An aspartate projects from a helix of the target, a thioredoxin domain-containing protein from Bacteroidia, with other acidic side chains and a small hydrophobic patch nearby. The binder facing it is a 114-residue nanobody. Every structure here is modeled, so read each effect on binding as a prediction, never a measurement.

Target sequence: MKKLAFILGILLSVNIAYAGDGKQLAIGDKAVHTDVKMKDVSGAEISLSDASKENGLLVMFSCNTCPFVVAWEDRFNEVKEWADNNEVGMIVLNSNYQERDGADSFDEMKKKAEAEGYNFNYVVDKDSKIANAFGGQTTPHVFLFDGDMKLAYKGAIDDNYKDAEGVKQAYLKEALVSLGNDKNIAIAETKPLGCGIKRKVD

Starting nanobody: QVQLVESGGGLVQAEGSLRLSCLVSGDTDDWILLGWYRQAPGKQREFVARIRFSGKIKYADSVRGRFTISKDNSKKTLYLQMGSLQPEDTAVYYCRLIGLEDYWGQGTQVTVSS

Structure prediction before any mutation:
């Protein structure tokens, strides 16, 4: 009888493999875990709430050695300036749990921040807690929350990781300016591009 | 597959000049950064200079104003023009290409005599 073959856990096993994909915050969702303190490269303990400003908070998942981070990082300090000009906070999270004893150690984060002159908070997302709760996928991956801490934009910084002068769609800049002017964000979601976050599974 | 071959190292007196070359071959369509690193005996490898796909250049503070990085796309060659050389510039110099993969050359020795 073919009935047992159709109820075999084969389909359940395949479904289990896909079950983790649908947990990303949607536009309009509230930020979660906003009071969790994270260690910044300065030595301070910073939460999402501490980093937020009147018009919202930009959360960016990043790391030390991902080639897409290396490519986009010549814009990171400008991103901070755009956020500041629009009264939006900025906090950058290293969620690479699997690399915490090596390339993404706290000491290597301090070295990276000093070498590149980061003008923003760069914190350890311990156990990938924030990345897992937000459904962060790549480095870089941005999540922009409005003044009510509701997700207003998620995705890429812009459409050209290799060449800042060749950017044709400045997704994040436009979203920040729209928030600062109390206007709707025209493009609320884009596809992130980067290295997979080396997260803690579970 | 990308290959990087450095040349132009040698012995030079202090205050002298030297030009290093790095021939880049293979499929480099996804390159992001080309750069020079160096390693003195008993020390960790350190950044010297880099050039981005966009043309933006960065130097280590210790070489700024003395070294010039450039590339010639027609020759597929990265250069490091080193001037005002000092004994502390003595090291093996490595070419690096960062793309979706990370590639290193085998290095070329630079020795600056006092």
């Amino acid at each position: 009888m073919k009935k047992l073959a159709f109820i075999l856990g084969i389909l359940l096993s395949v479904n289990i493999a896909y079950a983790g994909d649908g947990k990303q915050l949607a536009i309009g969702d509230k930020a979660v875990h906003t009071d969790v303190k994270m260690k910044d490269v300065s030595g301070a303990e910073i939460s999402l709430s501490d980093a937020s400003k009147e018009n919202g908070l930009l959360v960016m998942f990043s790391c030390n050695t991902c080639p897409f981070v290396v490519a986009w990082e010549d814009r990171f300090n400008e991103v901070k300036e755009w956020a500041d000009n629009n009264e939006v906070g900025m906090i950058v999270l290293n969620s690479n749990y699997q690399e915490r004893d090596g390339a993404d150690s706290f000491d290597e984060m301090k070295k990276k921040a000093e070498a590149e002159g980061y003008n923003f908070n760069y914190v350890v997302d311990k156990d990938s807690k924030i990345a897992n709760a937000f459904g962060g996928q790549t480095t870089p991956h941005v999540f922009l929350f409005d003044g009510d801490m509701k997700l207003a934009y998620k995705g890429a910084i812009d459409d050209n990781y290799k060449d800042a002068e060749g950017v044709k769609q400045a997704y994040l800049k436009e979203a920040l300016v729209s928030l600062g002017n109390d206007k709707n964000i025209a493009i609320a979601e884009t596809k992130p591009l980067g290295c997979g976050i080396k997260r803690k599974v579970d | 597959q990308v290959q990087l071959v450095e040349s132009g190292g040698g012995l030079v007196q202090a205050e002298g000049s030297l030009r290093l070359s790095c021939l880049v071959s293979g499929d480099t369509d996804d390159w992001i950064l080309l750069g020079w690193y160096r390693q003195a005996p008993g020390k960790q490898r350190e950044f010297v200079a880099r050039i981005r796909f966009s043309g933006k250049i960065k130097y280590a503070d210790s070489v700024r104003g003395r070294f010039t990085i450039s590339k010639d796309n027609s020759k597929k060659t990265l250069y490091l023009q080193m001037g005002s050389l000092q004994p502390e510039d003595t090291a093996v110099y490595y070419c690096r290409l960062i793309g979706l993969e990370d590639y290193w050359g085998q290095g070329t020795q630079v020795t600056v005599s006092s």

Numbering runs sequentially along each chain, without an antibody scheme. The aspartate is the target's D74, and the patch comprises its P67, F68, V70 and A71. Mutations are always in the binder, and each candidate is built on and compared with the current lead, initially the starting nanobody.

## Candidate 1: D29E, L33I, F53I

In the binder's CDR1, D29 makes a backbone hydrogen bond with target K162, and L33 rests on target V70. F53, in CDR2, lies against target K162 and D163. The prediction flags this set for a loss of affinity.

The variant cannot be placed reliably on the target. Isoleucine may be a poor substitute for a broad aromatic ring, but any of the mutations could be responsible.

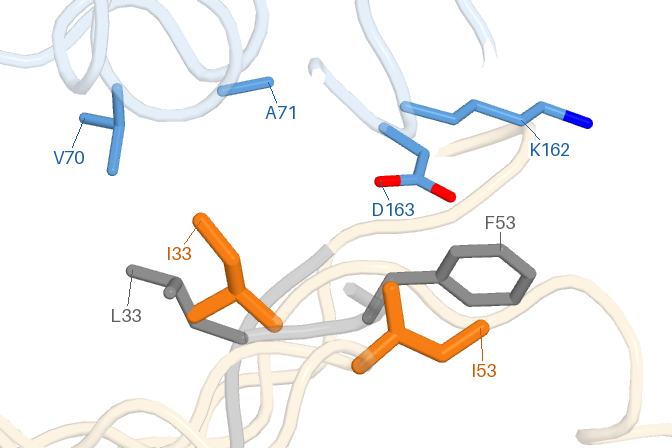
L33I and F53I near target V70, A71, K162 and D163, with old side chains gray, new ones orange and target residues blue. Each close-up shows one of several predicted models, with close polar atoms joined by dashes; the discussion ignores those that don't recur across predictions.

## Candidate 2: L33I, G99I

L33 contacts target V70, while G99, in CDR3, only grazes target P67. Predicted binding deteriorates sharply.

No dependable binding geometry emerges. Both new side chains branch close to the backbone, and replacing glycine may restrict the shapes CDR3 can adopt.

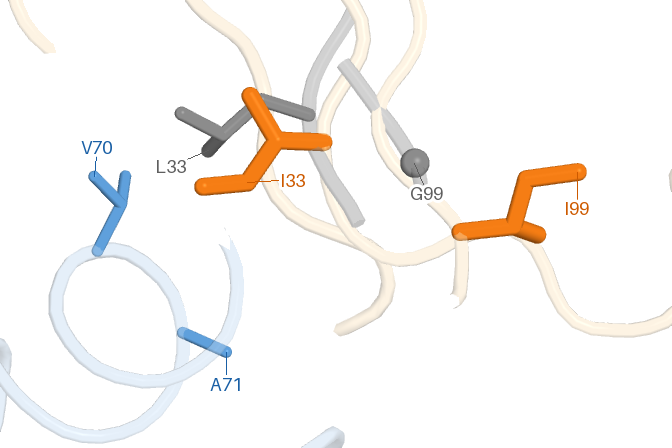
L33I and G99I, with target V70 and A71.

## Candidate 3: L33M, R52L

L33 again starts on target V70. In CDR2, R52 hydrogen-bonds to the backbone of target V70 and A71 and leans on D74. Against the current lead, computed affinity is much lower.

The modeled arrangement is uncertain. Leucine has neither arginine's charge nor its side-chain hydrogen-bond donors, a plausible cost here, though L33M may contribute.

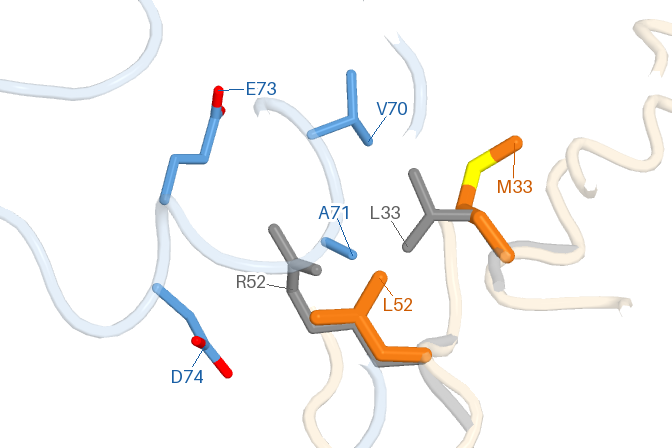
R52L and L33M overlaid on the earlier design's pose, with target V70, A71, E73 and D74.

## Candidate 4: I98T, L100V

Both mutations fall in CDR3, where I98 brushes target P67 and L100 sits against target F68. The model estimates that they greatly diminish binding.

The variant finds no convincing placement. Threonine is more polar than isoleucine and valine is shorter than leucine, so the loop may cover the hydrophobic patch less well.

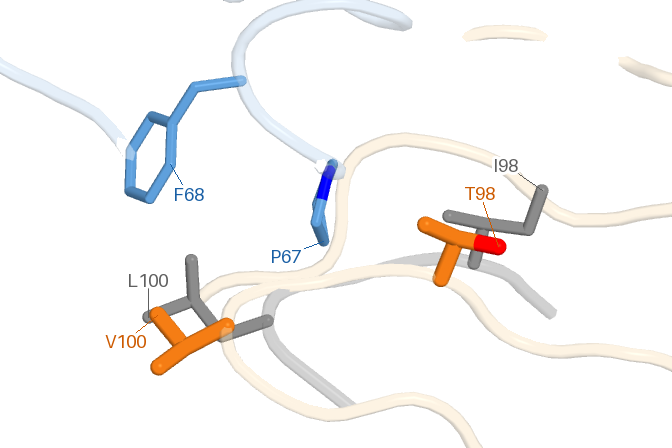
L100V and I98T, with target P67 and F68.

## Candidate 5: W31F, R52Y, L100I

W31, in CDR1, makes marginal contact with target K162. R52 bonds to the backbone of target V70 and A71, and L100 meets target F68. Together, the mutations are predicted to weaken binding severely.

The new contacts cannot be read with confidence. Tyrosine can donate a hydrogen bond, but it lacks arginine's charge and flexibility, which may matter beside an acidic helix.

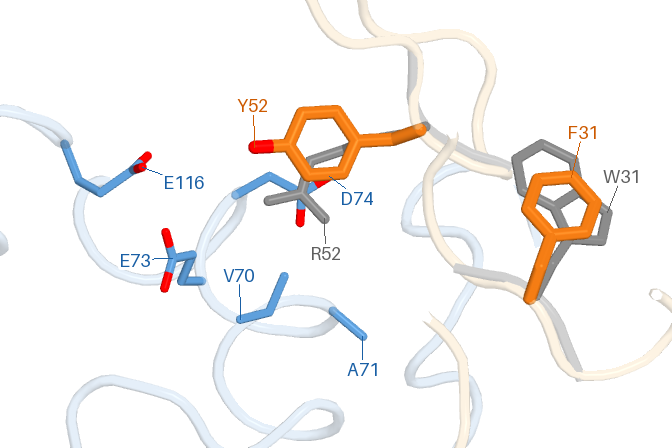
R52Y and W31F superimposed on the earlier design's pose, with target V70, A71, E73, D74 and E116.

## Candidate 6: K56S, K58R, I98V

In CDR2, K56 forms a salt bridge with target D74, while K58 pairs with target E116 and hydrogen-bonds to the backbone of A115. I98 skims target P67. This combination is flagged for a large predicted loss of affinity.

How the variant would sit is unresolved. K58R preserves charge, whereas K56S removes a positive partner for target D74, making it a reasonable but unproven suspect.

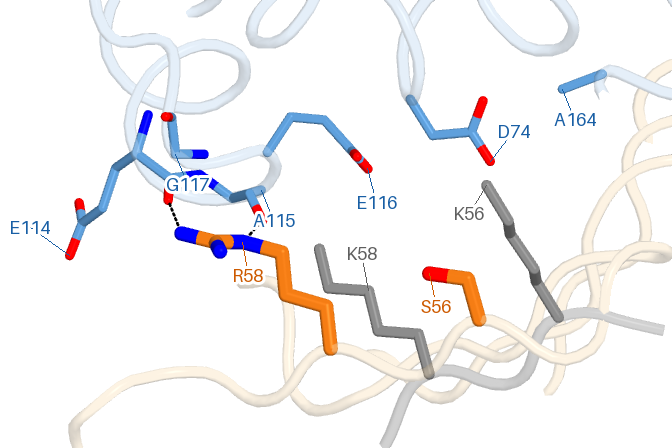
K58R and K56S, with target residues including D74, A115 and E116.

## Candidate 7: K56R, D102Y

K56 is paired with target D74, and D102, in CDR3, has no stable partner on the target. Predicted binding improves greatly, and this candidate becomes the current lead, carrying both mutations forward.

R56 lies against target D74, hydrogen-bonds to its backbone, and forms salt bridges with target D74, E78 and E165. Y102 hydrogen-bonds to the backbone of target T65, while L33 loosens its hold on target V70. Arginine's broad charged tip probably suits the clustered carboxylates, and tyrosine adds a contact while removing a negative charge. The credit cannot be divided between them.

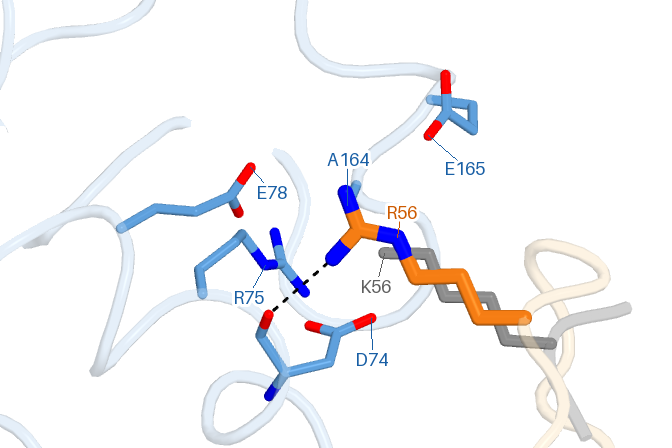
K56R, with target D74, R75, E78, A164 and E165.

## Candidate 8: R52S, K58R

R52 still bonds to the backbone of target V70 and A71, and K58 engages target A115 and E116. Modeled affinity is far lower than the current lead's.

No trustworthy complex is obtained. Serine is probably too short to reach arginine's partners, although its effect is not separated from that of K58R.

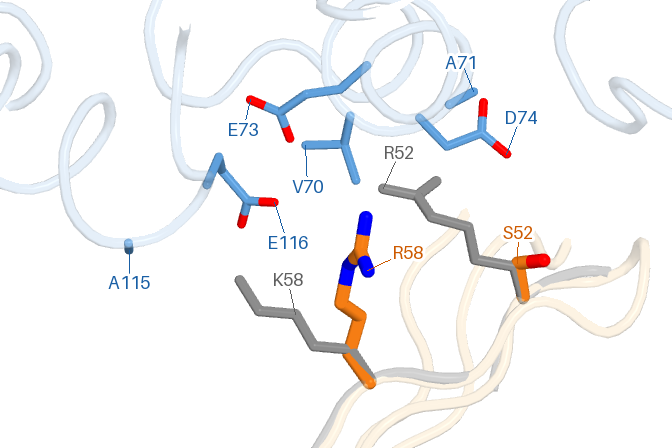
K58R and R52S overlaid on the earlier design's pose, with target V70, A71, E73, D74, A115 and E116.

## Candidate 9: D30N, L33I, G99W

The binder's D30 (in CDR1), L33 and G99 lie at the fringes of target K162, V70 and P67, respectively. The model estimates that these mutations diminish binding.

Each replacement stays just as peripheral, and even the bulky tryptophan gains no real packing. The contacts do not explain the decline.

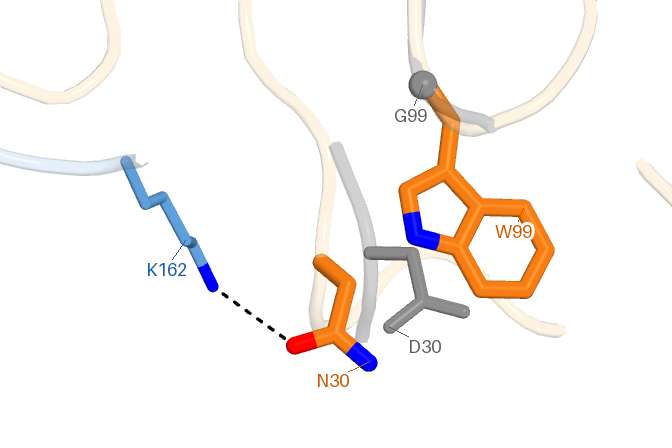
G99W and D30N, with target K162.

## Candidate 10: D30V, I32V

D30 grazes target K162, whereas I32, also in CDR1, nestles against target P67, A71 and Y161. The pair is predicted to weaken binding substantially.

The variant's position on the target is doubtful. Valine is one carbon smaller than isoleucine and may underfill the space at position 32, though D30V also removes a charge.

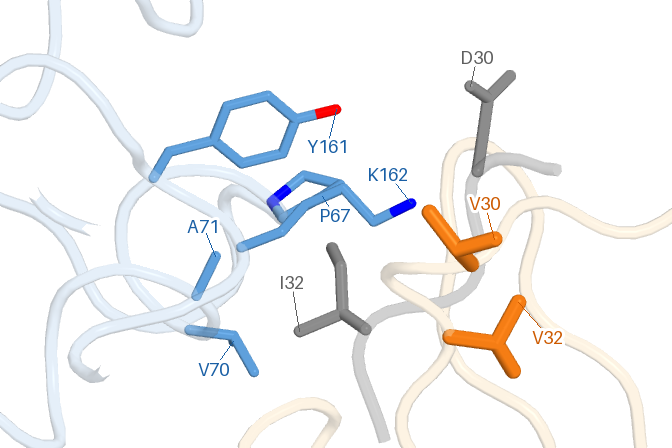
I32V and D30V superimposed on the earlier design's pose, with target P67, V70, A71, Y161 and K162.

## Candidate 11: D29S, L33E, K58R

D29 has its backbone hydrogen bond with target K162, L33 only brushes target V70, and K58 engages target A115 and E116. The prediction flags a gain in affinity, and all three mutations pass into the new current lead.

S29 keeps the backbone bond, and E33 settles against target V70, presumably through its methylene groups. R58 retains the salt bridge to target E116 and rests on A115 instead of hydrogen-bonding to it. Binder R52 shifts too: it gives up its bond to target V70 and its packing on D74, then lies against E73 in a salt bridge, close to the like-charged K112. Binder S54 leaves target D163.

The new ion pair may drive the gain, but no single mutation can claim it. K58R also appears in two losing candidates, so its companions evidently matter.

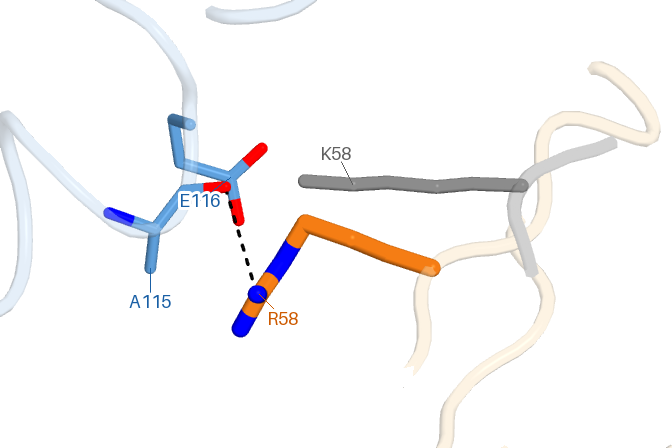
K58R, with target A115 and E116.

## Candidate 12: D30S, E33V

D30 sits at the edge of target K162, and E33 lies against target V70. Computed binding deteriorates markedly.

S30 remains peripheral, while V33 scarcely reaches target V70, and binder I32 loses that contact as well. R52 returns to the backbone of target V70 and to packing on D74, losing its packing on E73 and its salt bridge with D74. S54 regains target D163. This partial reversal suggests that E33 helps position R52, although D30S clouds the inference.

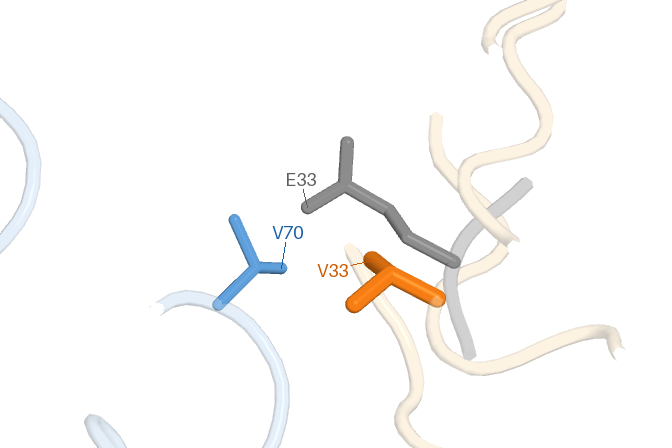
E33V, with target V70.

## Candidate 13: R52F, R56K, I98L

In the current lead, R52 forms salt bridges with target E73, D74 and E116, R56 rests on target D74, and I98 covers target P67 and V70. Predicted affinity is much lower.

The model offers no firm placement. Phenylalanine cannot pair with carboxylates, a likely cost, while the two conservative swaps may disturb close fits.

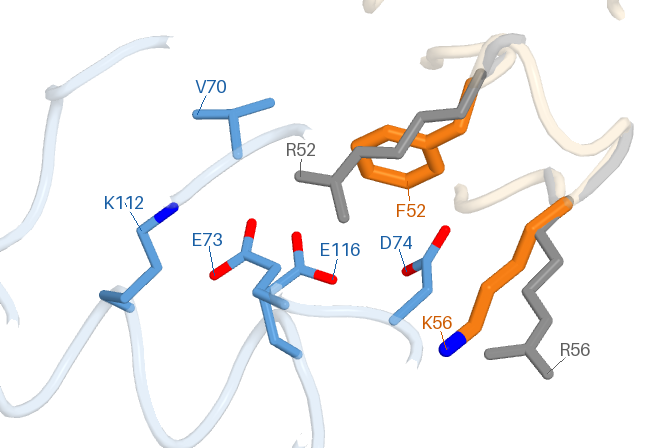
R52F and R56K overlaid on the earlier design's pose, with target V70, E73, D74, K112 and E116.

## Candidate 14: R52K, Y102F

R52 occupies the target's acidic cluster, and Y102 lies on target T65 and P67, hydrogen-bonding to the T65 backbone. The model estimates a steep drop in binding.

The interface is too uncertain to describe. Lysine keeps the charge but bridges several partners less readily, and phenylalanine lacks tyrosine's hydroxyl. Either difference could matter.

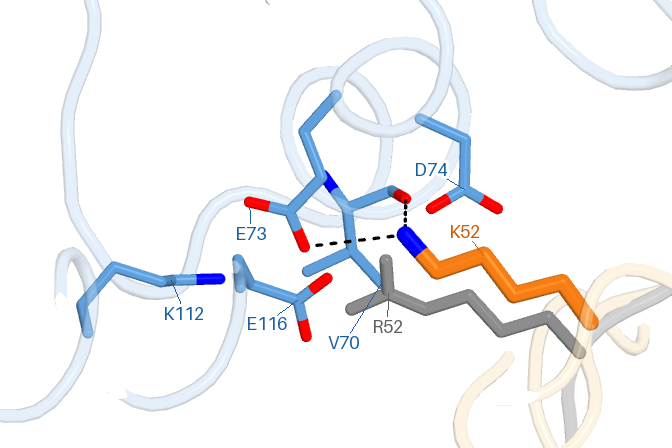
R52K, with target V70, E73, D74, K112 and E116.

## Candidate 15: R52E, R58K

R52 pairs with target E73, D74 and E116, while R58 contacts target A115 and shares E116. These mutations are expected to weaken binding greatly.

No credible docking results. Glutamate at position 52 would probably be repelled by the target's carboxylates, outweighing any attraction to its K112. The part played by R58K is unknown.

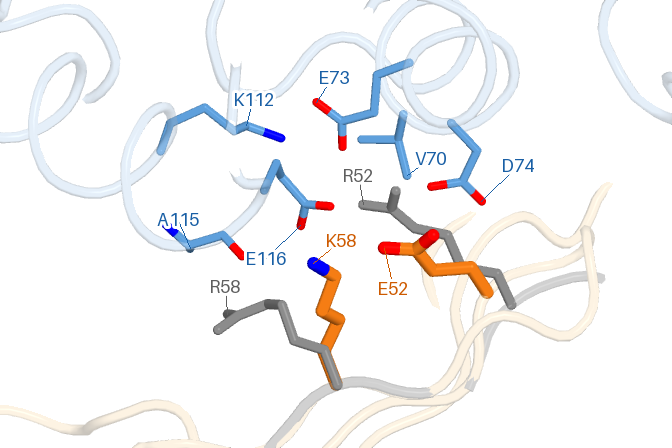
R52E and R58K superimposed on the earlier design's pose, with target V70, E73, D74, K112, A115 and E116.

## Candidate 16: S29Y, D30F, I32V

S29 makes the backbone bond with target K162, which D30 only grazes, and I32 touches target P67, V70, A71 and Y161. The prediction flags a large loss of affinity.

Y29 loses the hydrogen bond, and F30 merely skims target Y161 and K162. V32 keeps the hydrophobic patch but no longer reaches target Y161, and binder F53 slips off target D163. The aromatic rings appear to gain too little to offset this loosening.

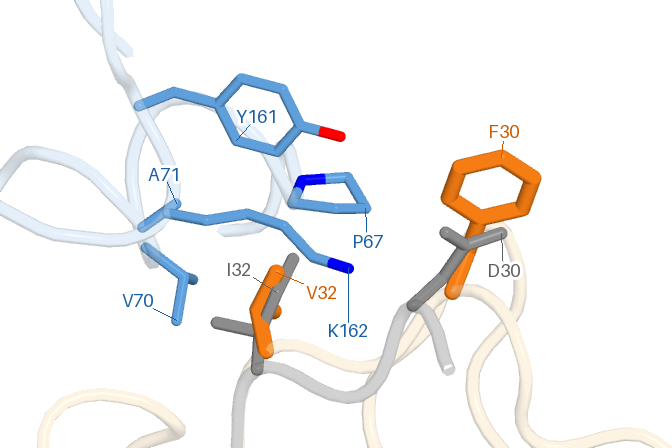
I32V and D30F, with target P67, V70, A71, Y161 and K162.

## What the predictions favor

The best design overall is candidate 11, carrying D29S, L33E, K56R, K58R and D102Y. Its modeled interface is confident, and its predicted binding is far better than the starting nanobody's.

Final nanobody: QVQLVESGGGLVQAEGSLRLSCLVSGDTSDWIELGWYRQAPGKQREFVARIRFSGRIRYADSVRGRFTISKDNSKKTLYLQMGSLQPEDTAVYYCRLIGLEYYWGQGTQVTVSS

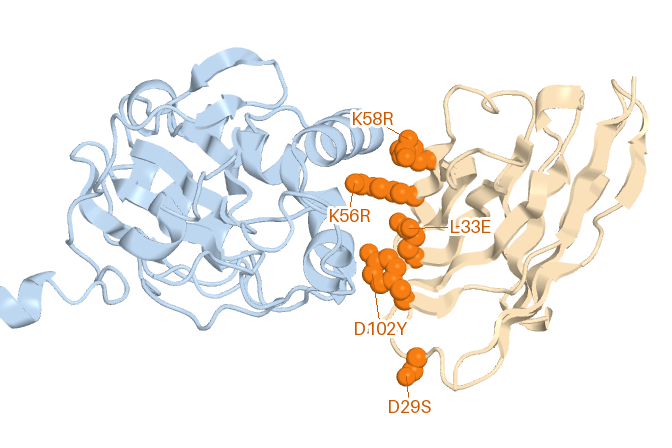
The whole final complex, with the target pale blue, the binder pale orange and side chains that differ from the start as orange spheres.

The predictions favor long, positive side chains opposite the target's E73, D74 and E116. Binder R52 is central, and every candidate that replaces it fares far worse, even with lysine, though always alongside other mutations. R50 and R58 also pair with target E116, while R56 rests on target D74 and S54 hydrogen-bonds to it. The bridges from R56 to target E78 and E165 do not persist in the final model.

The target's hydrophobic patch favors close-fitting aliphatic residues: binder I32 and I98 over P67 and V70, and L100 on F68. At position 33, glutamate accompanies a gain, whereas isoleucine, methionine and valine appear only in losing candidates. At the edges, the models favor binder Y102 against target T65, F53 against target K162 and D163, and a small residue at 29 that preserves the backbone bond to K162.

Avoid removing positive charge from CDR2, shrinking I32 or L100, or adding bulk at 29, 30 or 99. Because every candidate combines mutations, these preferences are inferences from the predicted outcomes.